The target was FT-interacting protein 7 from Pentapetalae, possibly just one domain of it.

Target sequence: MNSTRSKVYFSPTLHYLRVHVIAAQDLVPSDKSRPPDPIVRVELGNQGRTTRPSSMKTINPEWNEELMYVAWEPFNENIVVSVEDKDEVIGRVLIPLRNVKRRVENAKLPDAQWFGLQKPSLVKDEGGRRKINSLVEFIFDLP

Starting minibinder: QSPDREEFRAAFAEFLRLNSDNPAQAVELVRDVVEFYRAQGLDGDAIVRKVLAFLRRNLRYLRRRRRRQ

Backbone model:
């Protein structure tokens, strides 16, 4: 008796990833003659969402905004975080979705965590010039 | 069937109420879940059940967060 029993791979349980975008610290503006007007773009596969601008133009913004994504196993994608100032990326970090700890039902919410940003460069050598001290604070909640 | 759709409607309405700060993203998320299952070939009744399950999981989190405010 031959049957095609592949529904596990074709109809996975969907999970929702919640990305609480809290704050950033010590951003390097795209134009140093003025305060940045930053937003955060968070992409998971083809799902891209952004925060609204913060209430203040500052290098230490707060957004306190939740972004929601659909995810499914085997969680092979990266969460791509880009901090943008007037359409220019001023910091980026890639966070593998498989590194996000799953939250079992009824568990407490995950703690907030700071992540170091890197500045994308088209220049070949990244020495000390590519390093930036900017940080971004997130909660990643994957139930 | 009809009970699942009634439960879906109620769950979706509550989801929107609890996401009143960004209802457009809440609608977009639910649309993405529907489209995922539609692309897998599920029929309308099966989609409703799957989306309802997804909403119920999300609603537990949202209700708990709201109580802390």
């Amino acid at each position: 008796m031959n049957s095609t029993r592949s529904k596990v791979y074709f109809s996975p349980t969907l999970h929702y990833l919640r990305v609480h975008v809290i704050a950033a610290q010590d951003l390097v503006p795209s134009d140093k003659s003025r305060p940045p007007d930053p937003i955060v773009r968070v992409e998971l596969g083809n799902q891209g969402r952004t925060t609204r601008p913060s209430s203040m133009k500052t290098i230490n913004p707060e957004w306190n905004e939740e972004l929601m994504y659909v995810a499914w196993e085997p969680f092979n994608e990266n969460i791509v975080v880009s901090v943008e100032d007037k359409d220019e990326v001023i910091g980026r970090v890639l966070i593998p979705l498989r590194n996000v700890k799953r939250r079992v039902e009824n568990a407490k919410l995950p703690d907030a965590q700071w992540f170091g940003l890197q500045k994308p460069s088209l220049v070949k050598d990244e020495g000390g010039r590519r390093k930036i001290n900017s940080l971004v604070e997130f909660i990643f909640d994957l139930p | 069937q009809s009970p699942d759709r009634e439960e879906f409607r109620a769950a979706f309405a509550e989801f929107l109420r609890l996401n009143s700060d960004n209802p457009a993203q809440a609608v977009e998320l639910v649309r993405d879940v529907v489209e995922f299952y539609r692309a897998q070939g599920l029929d309308g009744d099966a989609i409703v059940r799957k989306v309802l399950a997804f909403l119920r999981r999300n609603l537990r989190y949202l209700r708990r967060r709201r109580r802390r405010q």

All structures and binding effects described here were predicted by computation, not measured.

The first variant put glutamine in place of the binder's Arg60, a helix 3 residue that formed a salt bridge with the target's Glu105. The predicted effect on complex formation was negligible, and the starting design remained the incumbent. The variant had no reliable pose, but the tie suggested that this bridge mattered little.

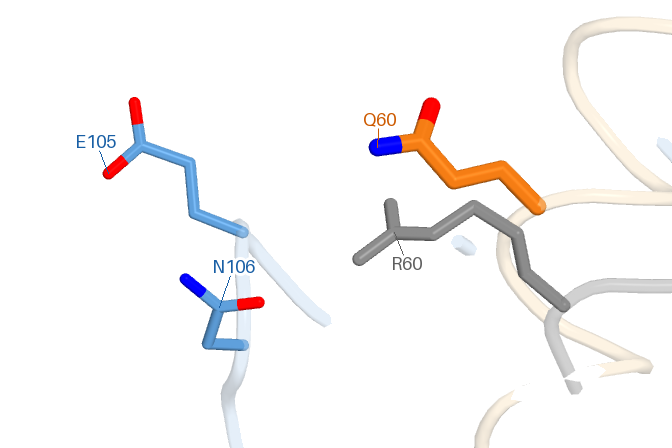
Glutamine in place of Arg60 near target Glu105 and Asn106, with the old side chain gray, the new one orange and target residues blue. Only one of the repeated predictions is pictured each time, with dashes for its possible hydrogen bonds; only those that persist from model to model count as bonds in the text.

Glycine in place of Glu28, on helix 2, removed the partner in a salt bridge with target Arg49. This was a neutral substitution for predicted binding and was not kept. Gly28 only grazed that arginine, whose other partner, binder Asp32, may have sufficed.

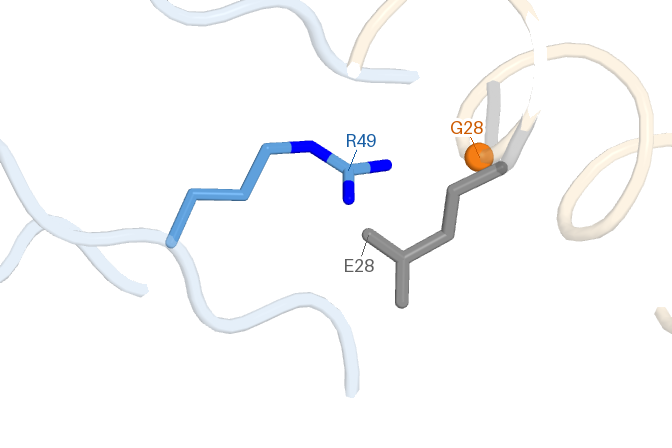
Glycine in place of Glu28, beside target Arg49.

Next came leucine in place of Asn19 and glutamate in place of Gln25. Asn19, on helix 1, lay against target Met68, while Gln25 packed on target Arg49, Leu67 and Met68 and hydrogen-bonded to the Met68 backbone. Predicted binding was lower, with no dependable pose. Glutamate lacks glutamine's hydrogen-bond donor, a possible cause, though neither substitution was tested alone.

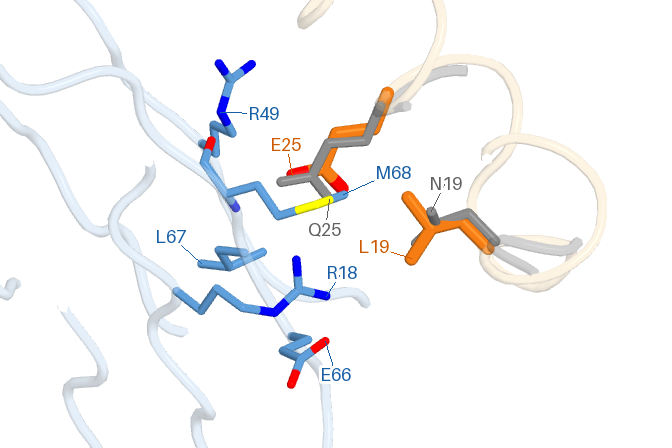
Leucine at 19 and glutamate at 25, overlaid on the earlier pose near target Arg49, Leu67 and Met68.

Another variant had glutamate in place of Leu29, phenylalanine in place of Tyr37 and glutamine in place of Lys50. Leu29 rested on the target strand spanning Met68, Tyr69 and Val70, Tyr37 lay on target Leu14, and Lys50 brushed target Ser11. Predicted affinity fell, and the pose was uncertain. Burying a charge against that largely nonpolar strand was the likeliest of the three causes.

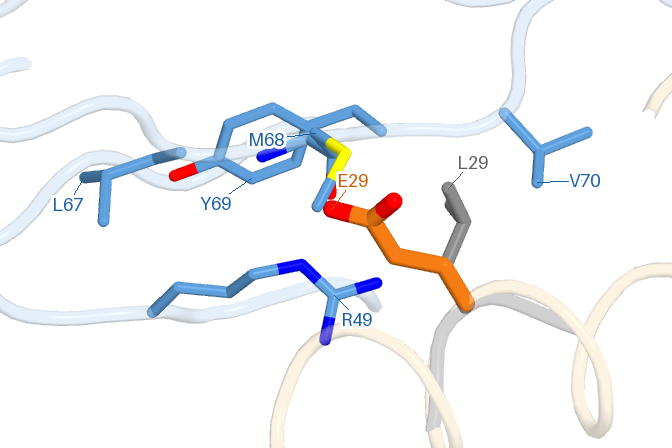
Glutamate in place of Leu29, overlaid on the earlier pose beside target Met68, Tyr69 and Val70.

Methionine in place of Leu29 changed that same strand contact alone. The predicted consequence was a loss of binding, without a trustworthy pose. Hydrophobicity alone was apparently insufficient, perhaps because flexible methionine costs more to hold still.

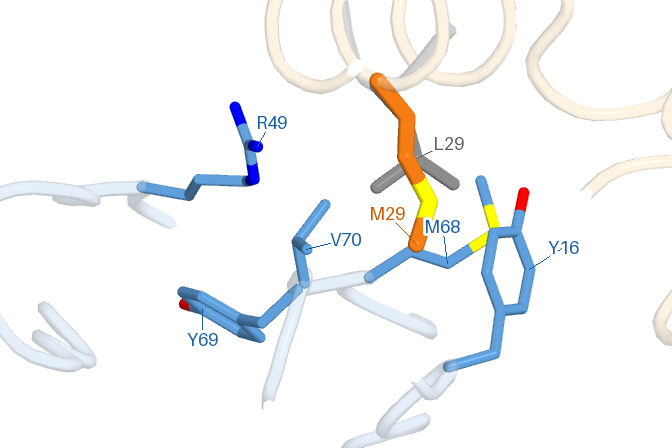
Methionine in place of Leu29, near target Tyr16, Met68, Tyr69 and Val70.

Glutamine in place of Arg60, the partner of target Glu105, returned with asparagine in place of Asp45, which made no lasting target contact. The pair was neutral for predicted binding, and the incumbent stayed. Neither new residue engaged the target, although binder Tyr61 gained a hydrogen bond to target Asp141. The bridge again looked dispensable.

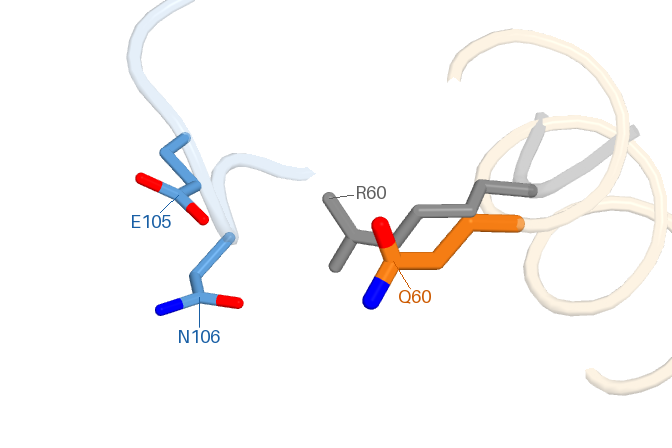
Glutamine in place of Arg60, near target Glu105 and Asn106.

Glutamate in place of Gln25 and phenylalanine in place of Tyr37 were then combined with asparagine in place of Leu42. The old residues had touched the target around Met68, at Leu14 and, faintly from a loop, at Ser11, respectively. Predicted binding dropped, and no firm pose emerged. Loss of the Gln25 backbone hydrogen bond was again a plausible but unproven cause.

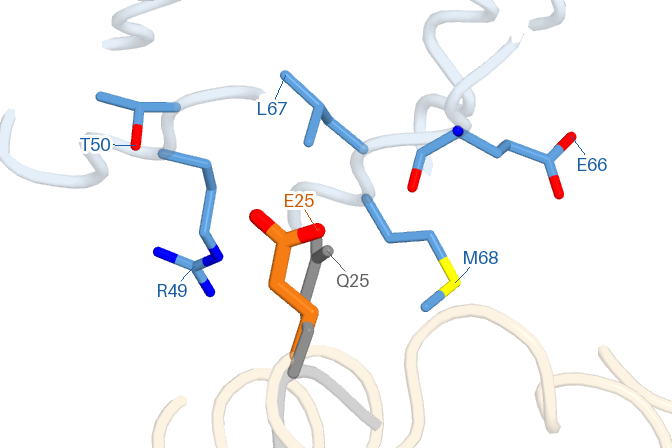
Glutamate in place of Gln25, near target Arg49, Glu66, Leu67 and Met68.

The next variant carried arginine in place of Phe15, alanine in place of Glu28 and asparagine in place of Phe36. Phe15 skimmed target Met68, Glu28 paired with target Arg49, and Phe36 covered target Pro12, Leu14 and Trp72. Affinity was predicted to decline, with the pose unresolved. Since Glu28 had been expendable, suspicion fell on making the two aromatic positions polar.

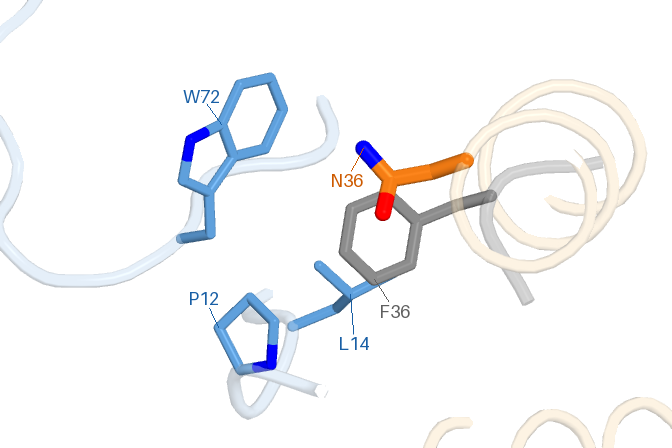
Asparagine in place of Phe36, near target Pro12, Leu14 and Trp72.

Serine in place of Asn19 and methionine in place of Phe54 altered contacts with target Met68 and with target Leu14 and Tyr16, respectively. The result was a predicted loss in complex formation and no reliable pose. Methionine may have been a poor stand-in for the flat ring, though serine could also have contributed.

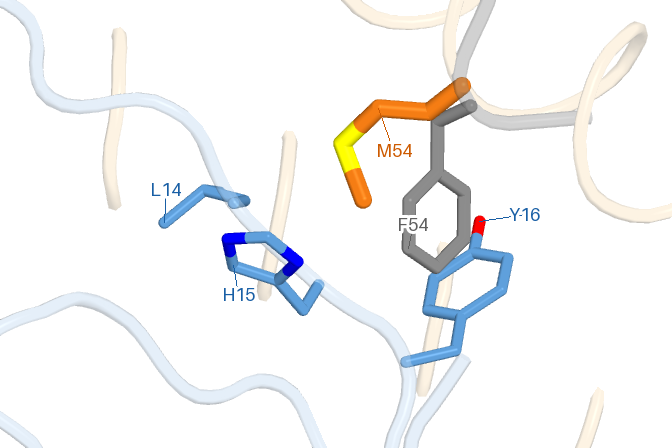
Methionine in place of Phe54, near target Leu14, His15 and Tyr16.

Aspartate in place of Tyr37 removed a ring from target Leu14. It proved neutral for predicted binding and was set aside. Asp37 hardly reached the target, but new contacts may have compensated: binder Val33 packed on target Val70, and binder Lys50 and Tyr61 hydrogen-bonded to the target's Pro12 backbone and Asp141, respectively.

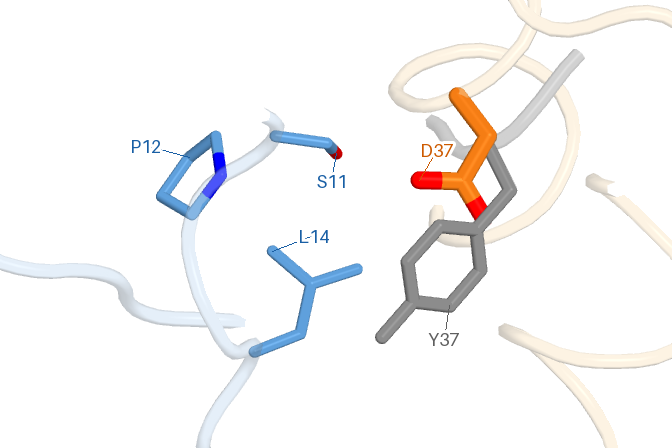
Aspartate in place of Tyr37, near target Ser11, Pro12 and Leu14.

Threonine in place of Asn58 changed a helix 3 residue lying on target Tyr16. Predicted binding was much higher, and this variant became the incumbent. Thr58 kept the contact, while binder Tyr61 now also packed on Tyr16 and hydrogen-bonded to target Asp141. Threonine's methyl group probably suited the aromatic surface better than a polar amide had. The gain came despite binder Arg68 approaching the like-charged target Arg103.

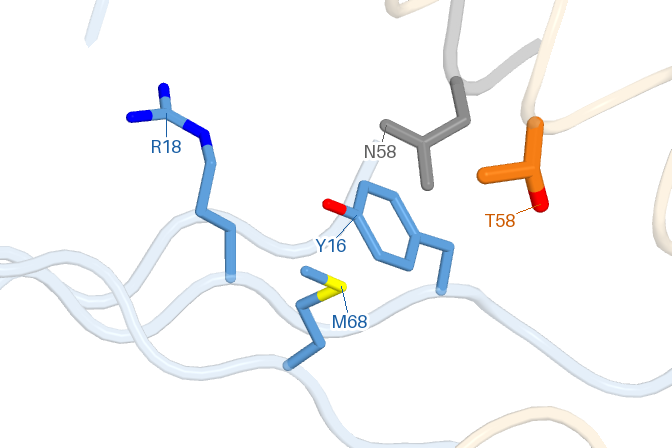
Threonine in place of Asn58, near target Tyr16, Arg18 and Met68.

Leucine in place of Glu28 and glutamate in place of Phe36 followed, changing the partners of target Arg49 and of the target's Pro12, Leu14 and Trp72 patch. Predicted affinity decreased. The binder adopted a different pose, with Leu28 out of steady contact and Glu36 forming salt bridges to target Arg18 and Arg103, close to the acidic target Glu66 and Asp141. A charge at 36 probably could not be accommodated on the original nonpolar patch.

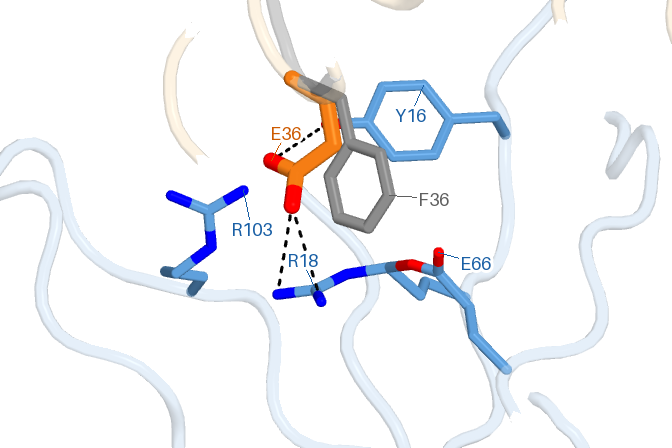
Glutamate in place of Phe36 near target Tyr16, Arg18, Glu66 and Arg103, with the old binder overlaid on the new pose.

Phenylalanine in place of Leu29 came with tyrosine in place of Thr58. Both old residues touched target Tyr16, and Leu29 also covered target Met68 through Val70. Predicted complex formation was about the same, so the incumbent stood. Phe29 kept leucine's partners, and Tyr58 packed on target Tyr16 and Met68 and hydrogen-bonded to target Arg18. Contacts lost by binder Asn19 and Val33 may have offset the additions.

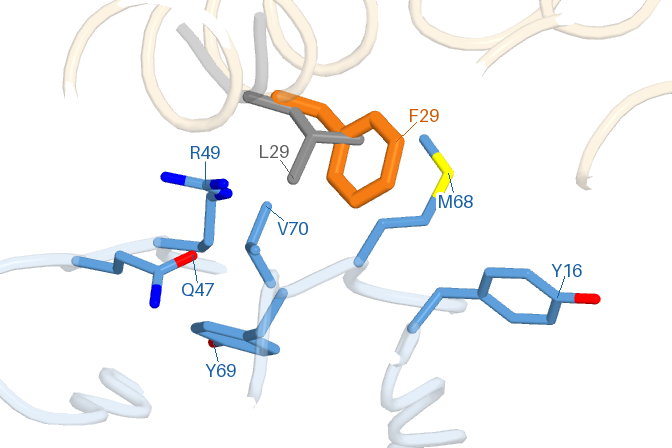
Phenylalanine in place of Leu29, near target Tyr16, Met68, Tyr69 and Val70.

Glutamine in place of Arg64 changed a residue with no persistent target contact in the incumbent. It was neutral for predicted binding and was not retained. Gln64 made no steady contact either, which likely explained the tie.

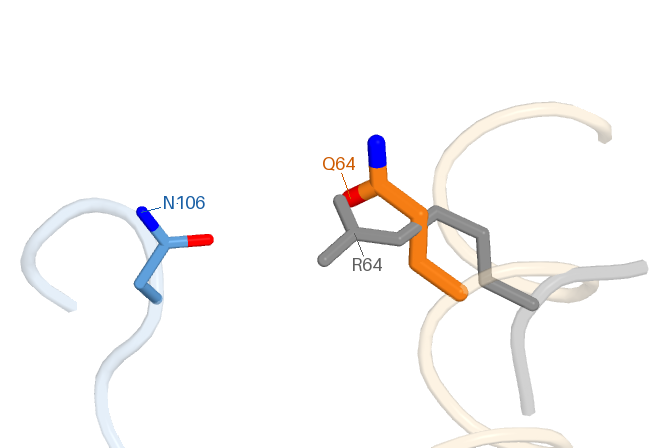
Glutamine in place of Arg64, near target Asn106.

A further variant had lysine in place of Glu28, histidine in place of Val33 and serine in place of Gly41. Glu28 paired with target Arg49, Val33 packed on target Leu14, and Gly41 sat in a loop without steady contact. Predicted binding was far lower, and the pose was uncertain. Lysine could have repelled the arginine, and histidine could have crowded the leucine.

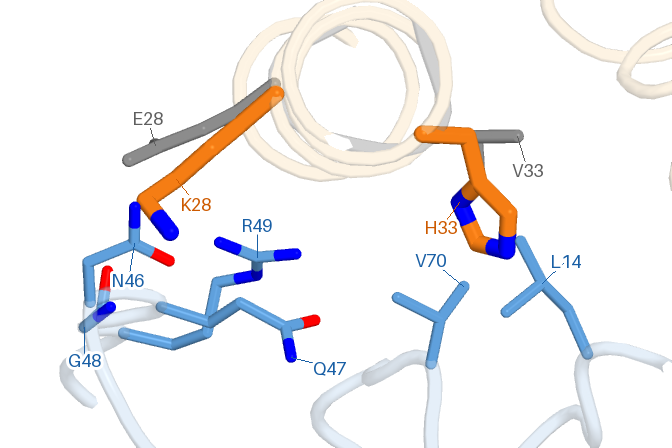
Lysine at 28 and histidine at 33, overlaid on the earlier pose near target Leu14, Arg49 and Val70.

Leucine in place of Arg57 and lysine in place of Arg65 came next. Arg57 hydrogen-bonded to the target's Leu14 backbone, and Arg65 formed a salt bridge with target Glu66 while lying near target Arg18. Predicted affinity went down. Leu57 scarcely touched the target and Lys65 had no steady partner, so either lost polar contact might have been responsible.

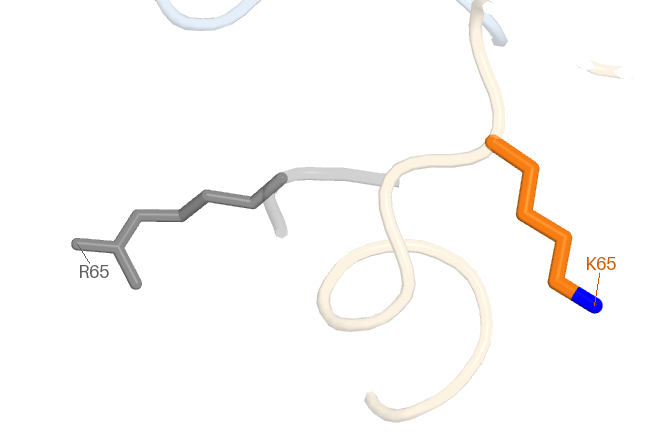
Lysine in place of Arg65, with the old binder overlaid on the new pose and no target residue close enough to draw.

Alanine in place of Val33 was combined with glutamate in place of both Gly44 and Lys50. Val33 packed on target Leu14, Gly44 had no regular contact, and Lys50 brushed target Ser11. The predicted consequence was a large gain in binding, making this the new incumbent. Ala33 lightly touched target Leu14 and Val70, Glu44 made no steady contact, and Glu50 hydrogen-bonded to Ser11. Binder Tyr37, Gln40 and Leu42 also gained contacts with the target's loop at Ser11 and Pro12. The smaller alanine may have let the binder settle closer, but no single substitution could be credited.

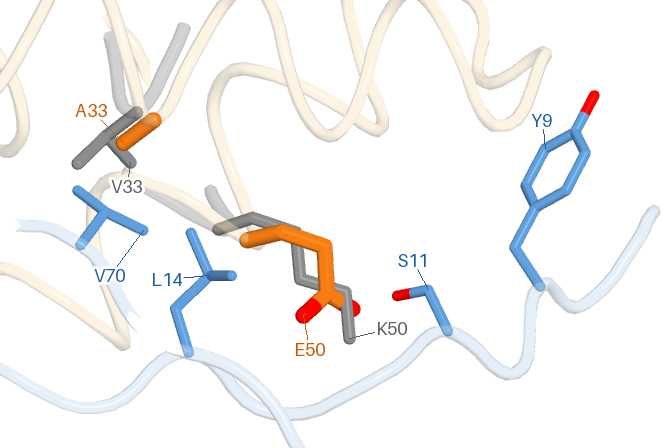
Alanine at 33 and glutamate at 50, near target Tyr9, Ser11, Leu14 and Val70.

Phenylalanine in place of Leu29 was then paired with valine in place of Phe36. Leu29 lay on target Tyr16 and Met68 through Val70, and Phe36 on target Pro12, Leu14 and Trp72. This was an upgrade to predicted binding, and the variant took over as incumbent. Phe29 kept all of leucine's partners, Val36 retained target Leu14 and Trp72, and binder Gln25 added a hydrogen bond to the target's Glu66 backbone. Redistributing nonpolar bulk along helix 2 may have improved the fit, although neither change was isolated.

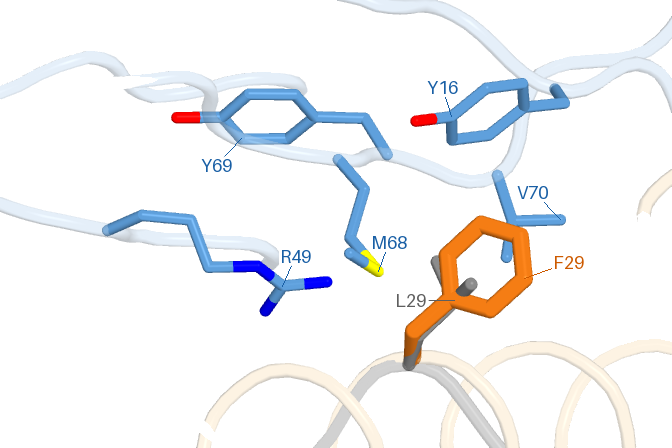
Phenylalanine in place of Leu29, among target Tyr16, Arg49, Met68, Tyr69 and Val70.

Glycine in place of Ala33 came with tryptophan in place of Phe54. Ala33 grazed target Leu14 and Val70, while Phe54 packed on both and on target His15 and Tyr16. Predicted binding was much lower, and the incumbent held. Gly33 made the same faint contacts, but Trp54 lost target His15 and Tyr16. The larger ring may have fitted poorly, and glycine may have loosened helix 2.

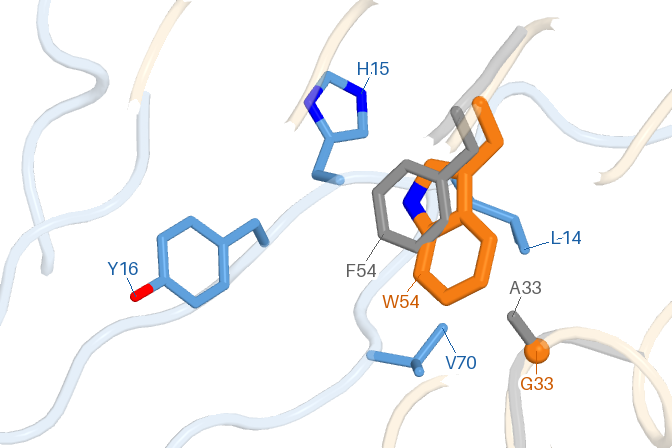
Glycine at 33 and tryptophan at 54, near target Leu14, His15, Tyr16 and Val70.

The best design overall therefore carried Phe29, Ala33, Val36, Glu44, Glu50 and Thr58. It had a confidently modelled interface and was predicted to bind far better than the start.

Final minibinder: QSPDREEFRAAFAEFLRLNSDNPAQAVEFVRDAVEVYRAQGLDEDAIVREVLAFLRRTLRYLRRRRRRQ

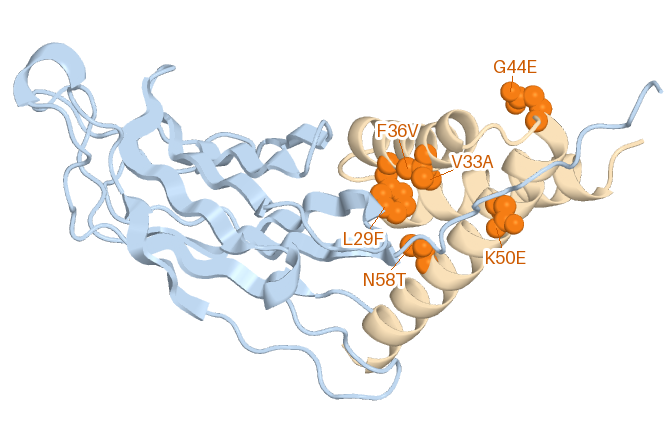
The final complex, with the target pale blue, the binder pale orange and side chains that differ from the start as orange spheres.

The predictions favored a binder that covered the target's Leu14, Tyr16, Met68, Val70 and Trp72 with well-fitted, largely nonpolar side chains. On the binder, that meant phenylalanine or leucine at 29, a small alanine at 33, a hydrophobic residue such as valine at 36 and phenylalanine at 54. Threonine in place of Asn58, against target Tyr16, was the only substitution to improve predicted binding on its own.

Around this core, the favored design used Gln25 and Arg57 to hydrogen-bond to the target backbone, Glu50 to reach target Ser11, Tyr61 to reach target Arg18 and Asp141, and acidic side chains to face target Arg49. Binder Arg60 and Arg64 appeared optional, as did Glu28 while Asp32 remained. The predictions disfavored methionine at 29 and, less certainly because they came in combinations, charged or polar residues at 29 and 36, glutamate at 25, lysine at 28, histidine or glycine at 33, and methionine or tryptophan at 54.